The target is a single-strand binding protein family protein from Synergistales.

Target sequence: MEDLTLKEKLGVNEVRVSGYLHFLSGESIKENRCGRYFQCSLRRDFIDINGEPRHDYLLMRTYDPQIEETLCSLEDGAPIYIEGEARSSLGSGKMYILIKSVTPLS

Starting minibinder sequence: SRRLRRLQERIRRRYVALVAAAGGEGSKMGKVLKRQFEEVMRLFAEVPVSDSVVRDLEDHLEPVKDAEDMLLFLDIAADILRQ

Predicted structure:
């Protein structure tokens, strides 16, 4: 009802995206100063502005054991819907999705 | 094709440089990079690779700066090539 304050407007961080689960070939269980986390990616297939078929691989993380269990129960390539936040990796600055929920789509 | 061969050469050169920077093929990171590099080269030899796939891979290779980037690229390349 009320307009958002500047602080509230700056607090918006919502990602909703679907694609195919892709397990990384390297080490998926990692640790940083926030704790142990599971890392994987989301493959999105699309046609770019030039009409060329392309693939995006969006890095994703979770610190939640229940979300990790859900992801690990799926096969590589499973279609999924993700809700989460856009975040930046501490050392590298690479963008990743911090997963809040996973919904299998098949 | 000539473009495909150039891409493979670029991948190899980047791999060699970044393995050396990561401590060589005997290091923990170097061993993983080697395994994934060999898998990607095997896939290039075994599957037909279209020009659109070459362009897609070129774009994924472009931002690779360090060994962690390279490992992610090799993983993506293998996944794309298996499709």
């Amino acid at each position: 009802m009320e307009d958002l304050t500047l602080k509230e407007k700056l607090g918006v961080n919502e990602v909703r995206v679907s694609g195919y689960l892709h397990f990384l070939s390297g080490e998926s269980i990692k640790e940083n100063r926030c704790g142990r986390y599971f890392q994987c990616s989301l493959r999105r297939d699309f046609i770019d502005i030039n009409g060329e078929p392309r693939h995006d691989y969006l890095l994703m993380r979770t610190y939640d054991p229940q979300i990790e269990e859900t992801l690990c129960s799926l096969e590589d390539g499973a279609p999924i819907y993700i809700e989460g936040e856009a975040r930046s990796s501490l050392g590298s600055g690479k963008m990743y999705i911090l997963i809040k929920s996973v919904t299998p789509l098949s | 094709s000539r473009r495909l061969r150039r891409l493979q050469e670029r991948i190899r050169r980047r791999y060699v440089a970044l393995v050396a920077a990561a401590g060589g093929e005997g290091s923990k990171m170097g061993k993983v990079l080697k395994r994934q590099f060999e898998e990607v080269m095997r896939l290039f030899a075994e599957v037909p690779v279209s020009d659109s796939v070459v362009r897609d891979l070129e774009d994924h290779l472009e931002p690779v700066k360090d060994a962690e980037d390279m490992l992610l690229f090799l993983d993506i390349a293998a996944d794309i090539l298996r499709q």

All structures and effects on binding described here are computed predictions, not laboratory measurements.

Problem: The starting sequence is the first working design. What does p.Glu68Lys in its helix 4 do?

Solution: The predicted effect is negative. Binder Glu68 forms a salt bridge with target Lys30, whereas lysine puts two positive charges together, probably turning attraction into repulsion.

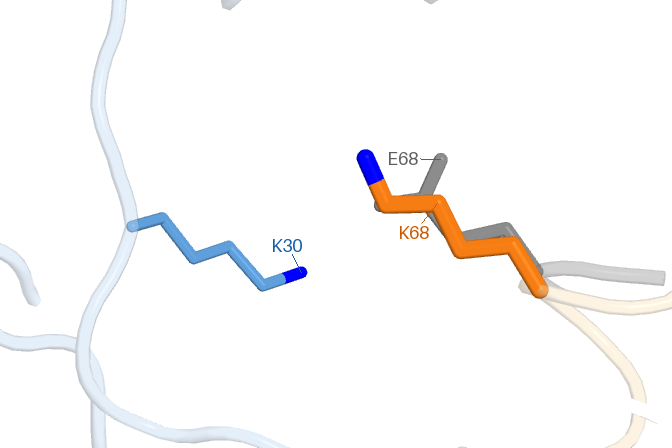
p.Glu68Lys beside target Lys30, with the old side chain gray, the new one orange and the target blue. Each close-up shows one of several predicted models, with close polar atoms joined by dashes; a bond that most other predictions lack is treated as absent in the text.

Problem: How do p.Gln36Arg (helix 2), p.Asp56Ser (helix 3) and p.Asp75Phe (helix 4) fare together?

Solution: The modelled interface deteriorates sharply. In the working design, Gln36 and Asp75 hydrogen-bond to target Ser25, while Asp56 engages target Arg54 and the His55 backbone. The mutant cannot be placed reliably, and no single replacement can be blamed.

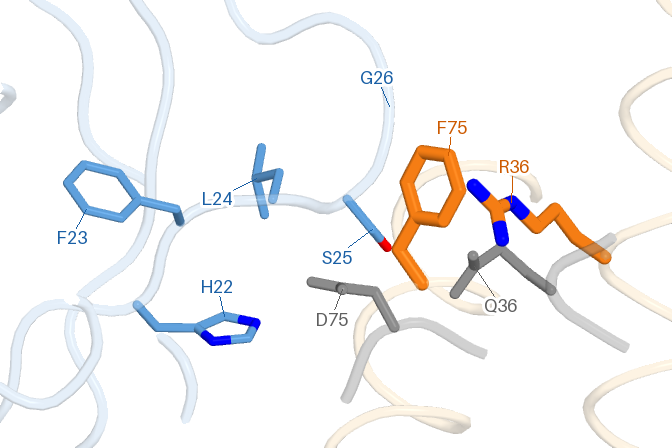
p.Asp75Phe and p.Gln36Arg with target residues His22 to Gly26.

Problem: What follows from p.Asp75Ala alone?

Solution: The predicted effect is strongly negative. Binder Asp75 rests against target Leu24 and hydrogen-bonds to both the backbone and side chain of Ser25. Alanine cannot make these bonds, and the binding arrangement becomes uncertain, suggesting that they anchor the helix.

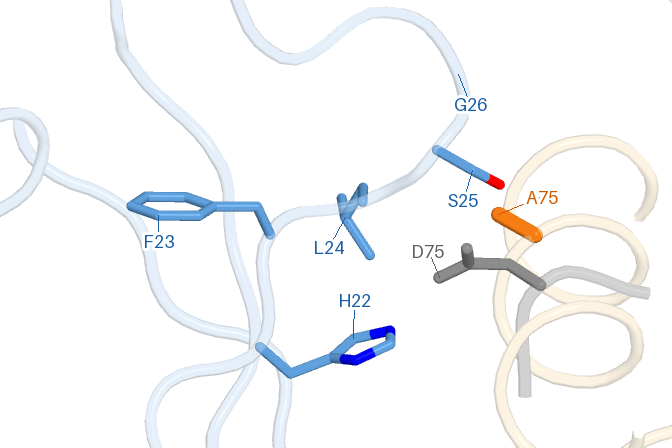
p.Asp75Ala with target residues His22 to Gly26.

Problem: Does p.Leu71Val in helix 4 matter?

Solution: The modelled interface is about as good as before, and Leu71 stays. Either side chain only grazes target Gly26. Binder Gln36 stops leaning on target Ser25, at no evident cost.

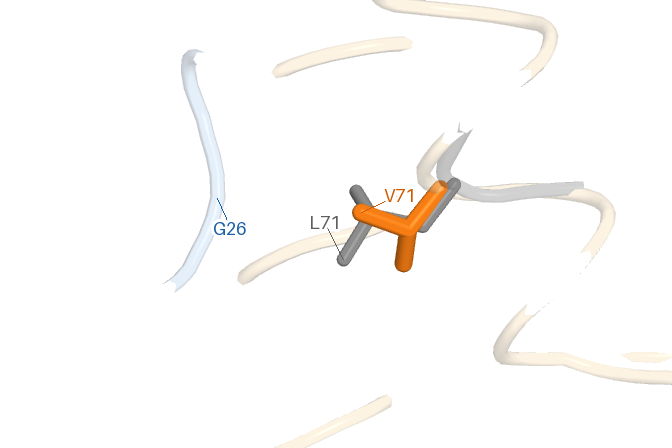
p.Leu71Val near target Gly26.

Problem: What happens with p.Asp59Gly in helix 3?

Solution: The predicted effect is neutral, so the working design keeps Asp59. Glycine gives up a salt bridge with target Arg54 and makes no lasting contact, so this ion pair appears dispensable.

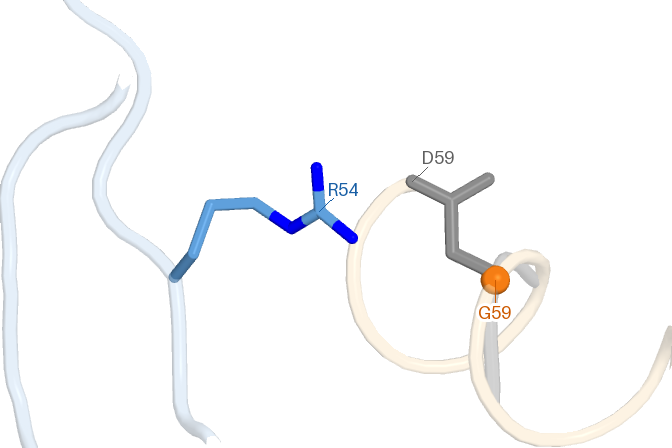
p.Asp59Gly near target Arg54.

Problem: How does p.Asp79Leu in helix 4 compare with the working design?

Solution: The modelled interface deteriorates. Leucine still lies against target His22 and Tyr57 and removes a like charge near target Asp76, but it cannot hydrogen-bond to Tyr57. Binder Asp75 also loses contact with target Leu24. These losses may outweigh the relief from repulsion.

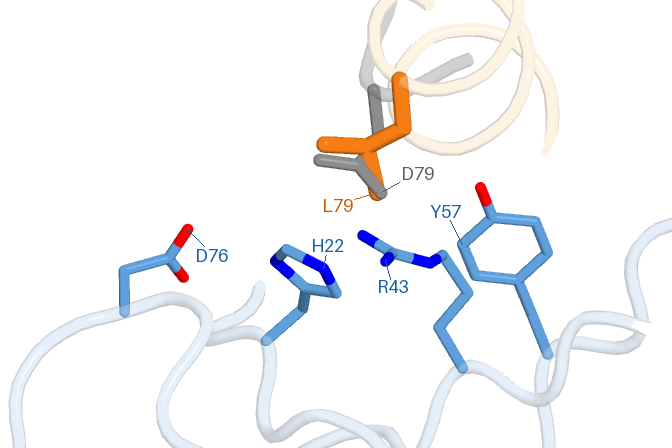
p.Asp79Leu among target His22, Arg43, Tyr57 and Asp76.

Problem: What results from combining p.Lys28Asn in helix 2 with p.Asp69Asn and p.Asp75Gly in helix 4?

Solution: This mutant has a strongly negative predicted effect, with no dependable binding geometry. Beforehand, binder Lys28 only brushes target Glu27, Asp69 pairs with target Lys94, and Asp75 bonds to target Ser25. Losing Asp75 could suffice, as alanine suggests, though the other replacements may contribute.

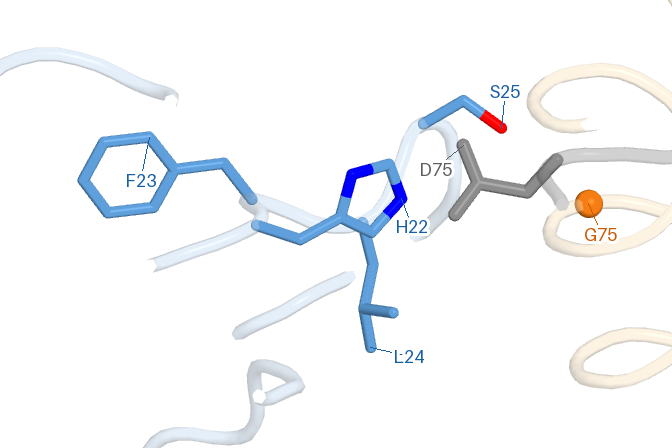
p.Asp75Gly with target residues His22 to Ser25.

Problem: What does p.Gln83Leu do in the binder's C-terminal loop?

Solution: The modelled interface improves, and Leu83 enters the working design. Glutamine hardly reaches target Arg43, whereas leucine settles against Arg43 and His55. Both offer flat surfaces that a nonpolar side chain can cover, which may explain the gain, even though binder Gln36 stops resting on target Ser25.

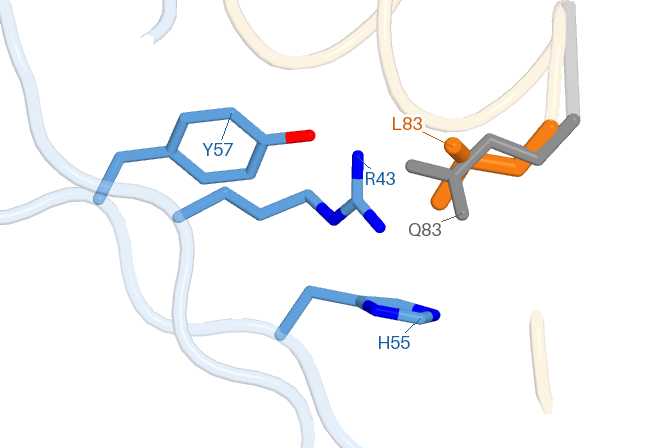
p.Gln83Leu with target Arg43, His55 and Tyr57.

Problem: How does the working design respond to p.Asp69Arg in helix 4?

Solution: Its modelled interface deteriorates greatly. Binder Asp69 forms a salt bridge with target Lys94, which arginine would be expected to repel. The mutant's placement is too uncertain to show new contacts.

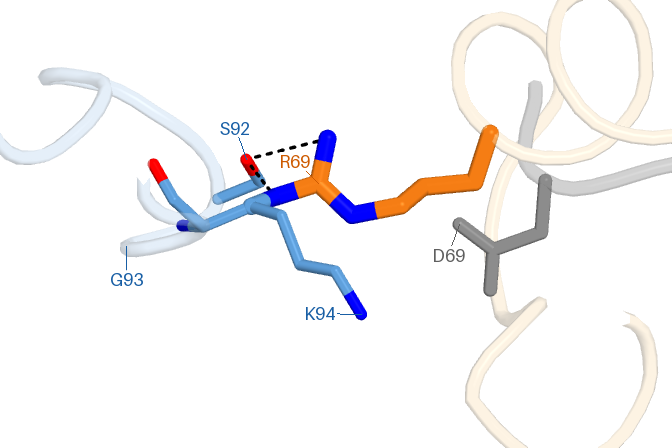
p.Asp69Arg with target Ser92, Gly93 and Lys94.

Problem: What is the effect of p.Leu83Gly at the C-terminus?

Solution: It is predicted to be negative. Glycine gives up leucine's contact with target His55 and scarcely meets Arg43, supporting a role for side-chain bulk here. Hydrogen bonds also disappear between binder Asp56 and the target His55 backbone, and between binder Asp75 and target His22.

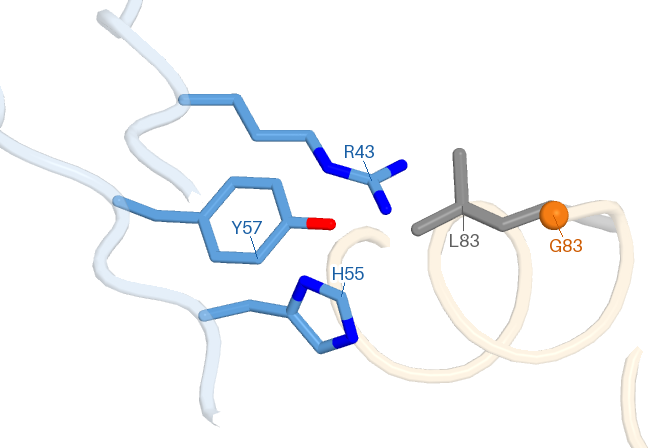
p.Leu83Gly with target Arg43, His55 and Tyr57.

Problem: How does a mutant carrying p.Arg55Tyr (helix 3), p.Ile76Thr (helix 4) and p.Leu83Glu fare?

Solution: The modelled interface deteriorates severely. Binder Tyr55 loses arginine's salt bridge with target Glu52, while Thr76 still touches target Tyr57 but is less hydrophobic than isoleucine. Binder Glu83 trades leucine's packing for a salt bridge with target Arg43 and a hydrogen bond to His55, but sits near the like-charged target Asp45. Binder Ser52 gains a hydrogen bond to target Glu52. The new polar contacts evidently do not compensate, and the individual replacements' effects cannot be separated.

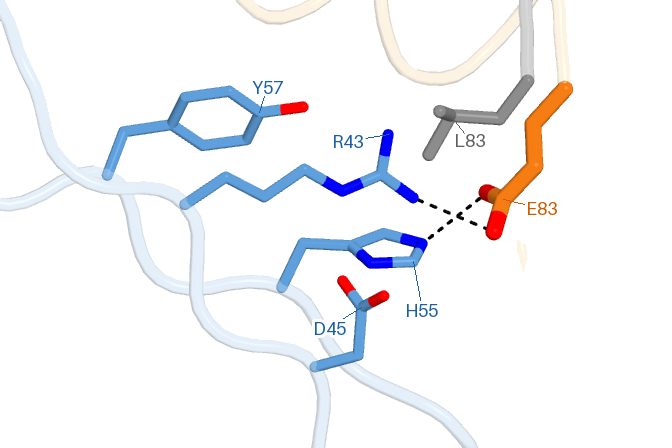
p.Leu83Glu with target Arg43, Asp45, His55 and Tyr57.

Problem: What comes of p.Ile80Leu in helix 4?

Solution: The predicted effect is negative. Both isomers contact target His55 and Tyr57, so the cause may be indirect. Binder Leu83 loses its contact with target His55, and binder Asp75 loses its hydrogen bond to target His22 while settling against Ser25.

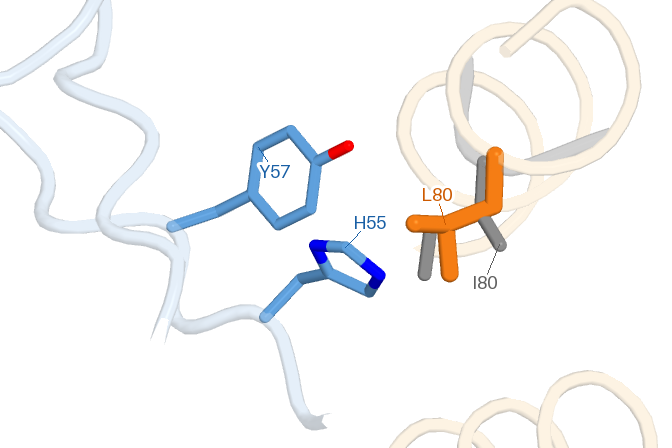
p.Ile80Leu against target His55 and Tyr57.

Problem: What does p.Ser52Leu in helix 3 change?

Solution: The modelled interface deteriorates. Serine touches target Pro53, and leucine touches both Pro53 and target Glu52. These contacts do not explain the decline.

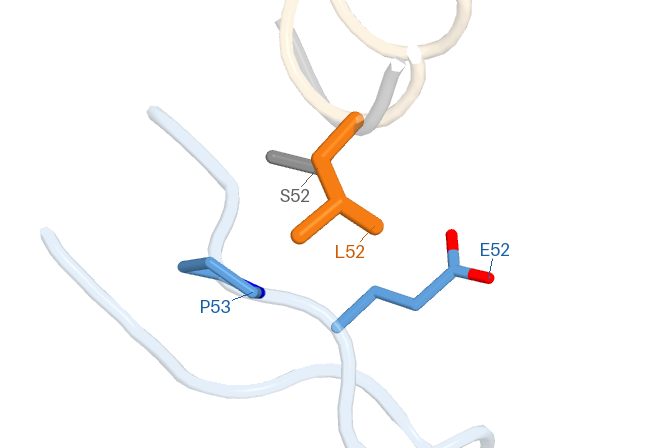
p.Ser52Leu beside target Glu52 and Pro53.

Problem: How does p.Asp75Val in helix 4 perform?

Solution: A large negative effect is predicted. In the working design, Asp75 hydrogen-bonds to target His22 and Ser25 and lies against His22 and Leu24. With valine no trustworthy complex emerges, suggesting that nonpolar bulk cannot stand in for the carboxylate's bonds.

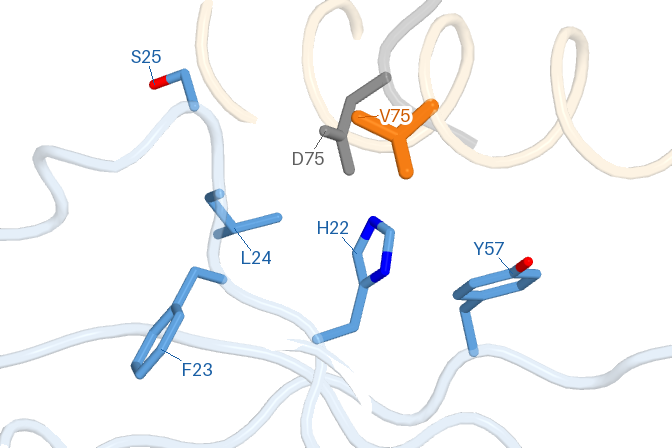
p.Asp75Val with target His22 to Ser25 and Tyr57.

Problem: What happens when p.Asp56Glu lengthens a side chain in helix 3?

Solution: The predicted effect is positive, and Glu56 joins Leu83 in the working design. Glutamate keeps the contact with target Arg54 and the bond to the His55 backbone. Probably through its longer reach, it also rests on His55 and hydrogen-bonds to its side chain. Elsewhere, binder Arg35, Gln36 and Asp75 gain contacts with target Ser25, while Asp75 lets go of target His22.

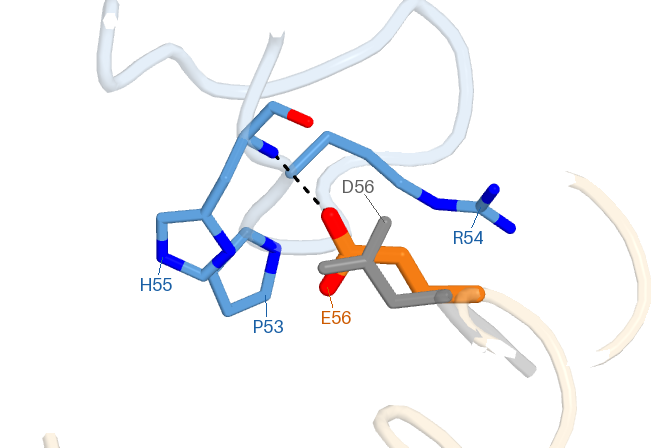
p.Asp56Glu with target Pro53, Arg54 and His55.

Problem: What does p.Asp59Leu in helix 3 do?

Solution: The predicted effect is roughly neutral, and the replacement is not kept. Leucine lies against target Arg54 in place of the salt bridge. As with glycine, the charge at this position seems unnecessary.

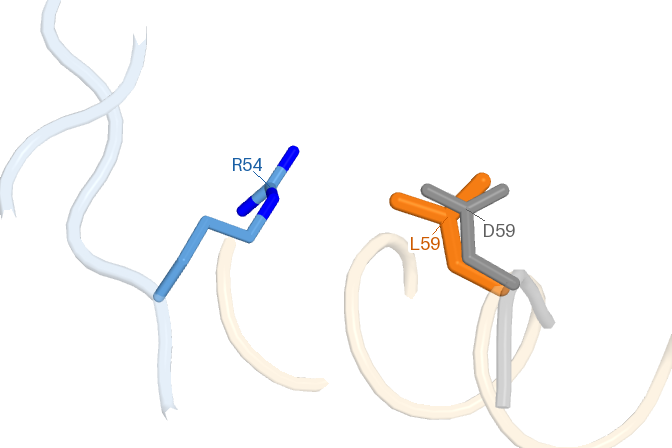
p.Asp59Leu beside target Arg54.

Problem: How does p.Val16Glu in helix 1 fare alongside p.Leu72Phe and p.Asp79Ser in helix 4?

Solution: The modelled interface improves, and all three are carried forward. Binder position 16 has no stable target contact before or after. Phe72 keeps leucine's contacts with target Leu24 and Leu59, leaves Lys94, and reaches Ser41 and Tyr57, perhaps filling this largely nonpolar patch better.

Binder Ser79 gives up contact with target His22 and a salt bridge with Arg43, but removes the like charge near target Asp76. It still touches target Tyr57 and, unlike leucine at this position, preserves the hydrogen bond. Binder Arg35 loses its bond to the target Ser25 backbone. No replacement can be credited alone.

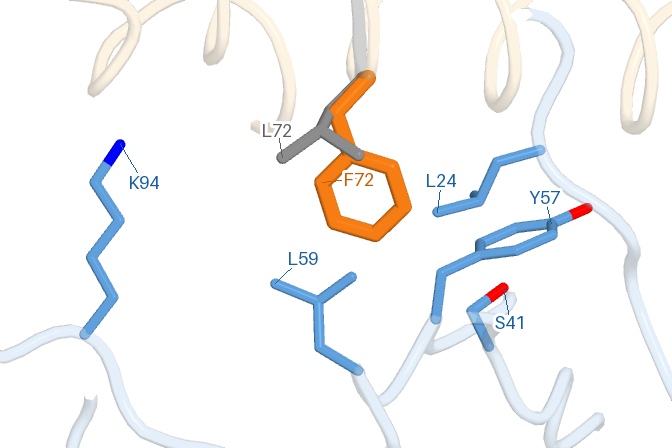
p.Leu72Phe among target Leu24, Ser41, Tyr57, Leu59 and Lys94.

The best design overall carries p.Val16Glu, p.Asp56Glu, p.Leu72Phe, p.Asp79Ser and p.Gln83Leu. Its interface is confidently modelled and is predicted to be far better than the starting one.

Final sequence: SRRLRRLQERIRRRYEALVAAAGGEGSKMGKVLKRQFEEVMRLFAEVPVSDSVVRELEDHLEPVKDAEDMLFFLDIAASILRL

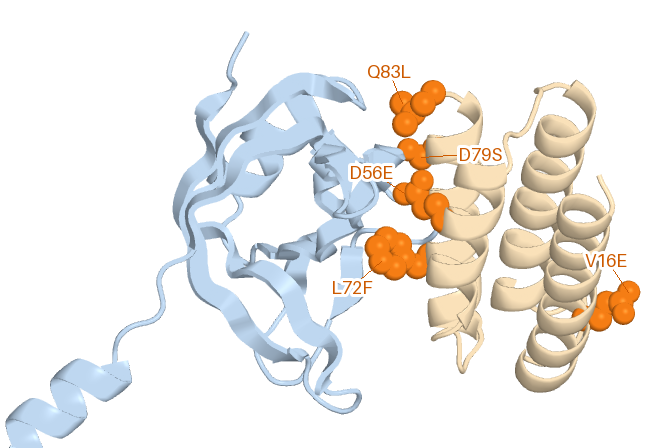
The final complex, with the target pale blue, the binder pale orange and side chains that differ from the start as orange spheres.

Against this target, the predictions favor an interface carried mainly by binder helices 3 and 4 and the C-terminus. Its polar contacts call for aspartate at 75 to bond with target Ser25, acidic residues at 68 and 69 opposite target Lys30 and Lys94, and glutamate at 56 to reach target His55. For packing, they favor isoleucine at 80 against target His55 and Tyr57, and leucine at 83 against target Arg43 and His55. Phenylalanine at 72 and a small hydrogen-bonding residue at 79 are supported only as a combination that includes Glu16.

Binder positions 59 and 71 tolerate the replacements tried. The predictions argue against nonpolar residues at 75, positive charges at 68 or 69, glycine at 83, and leucine at 52, 79 or 80.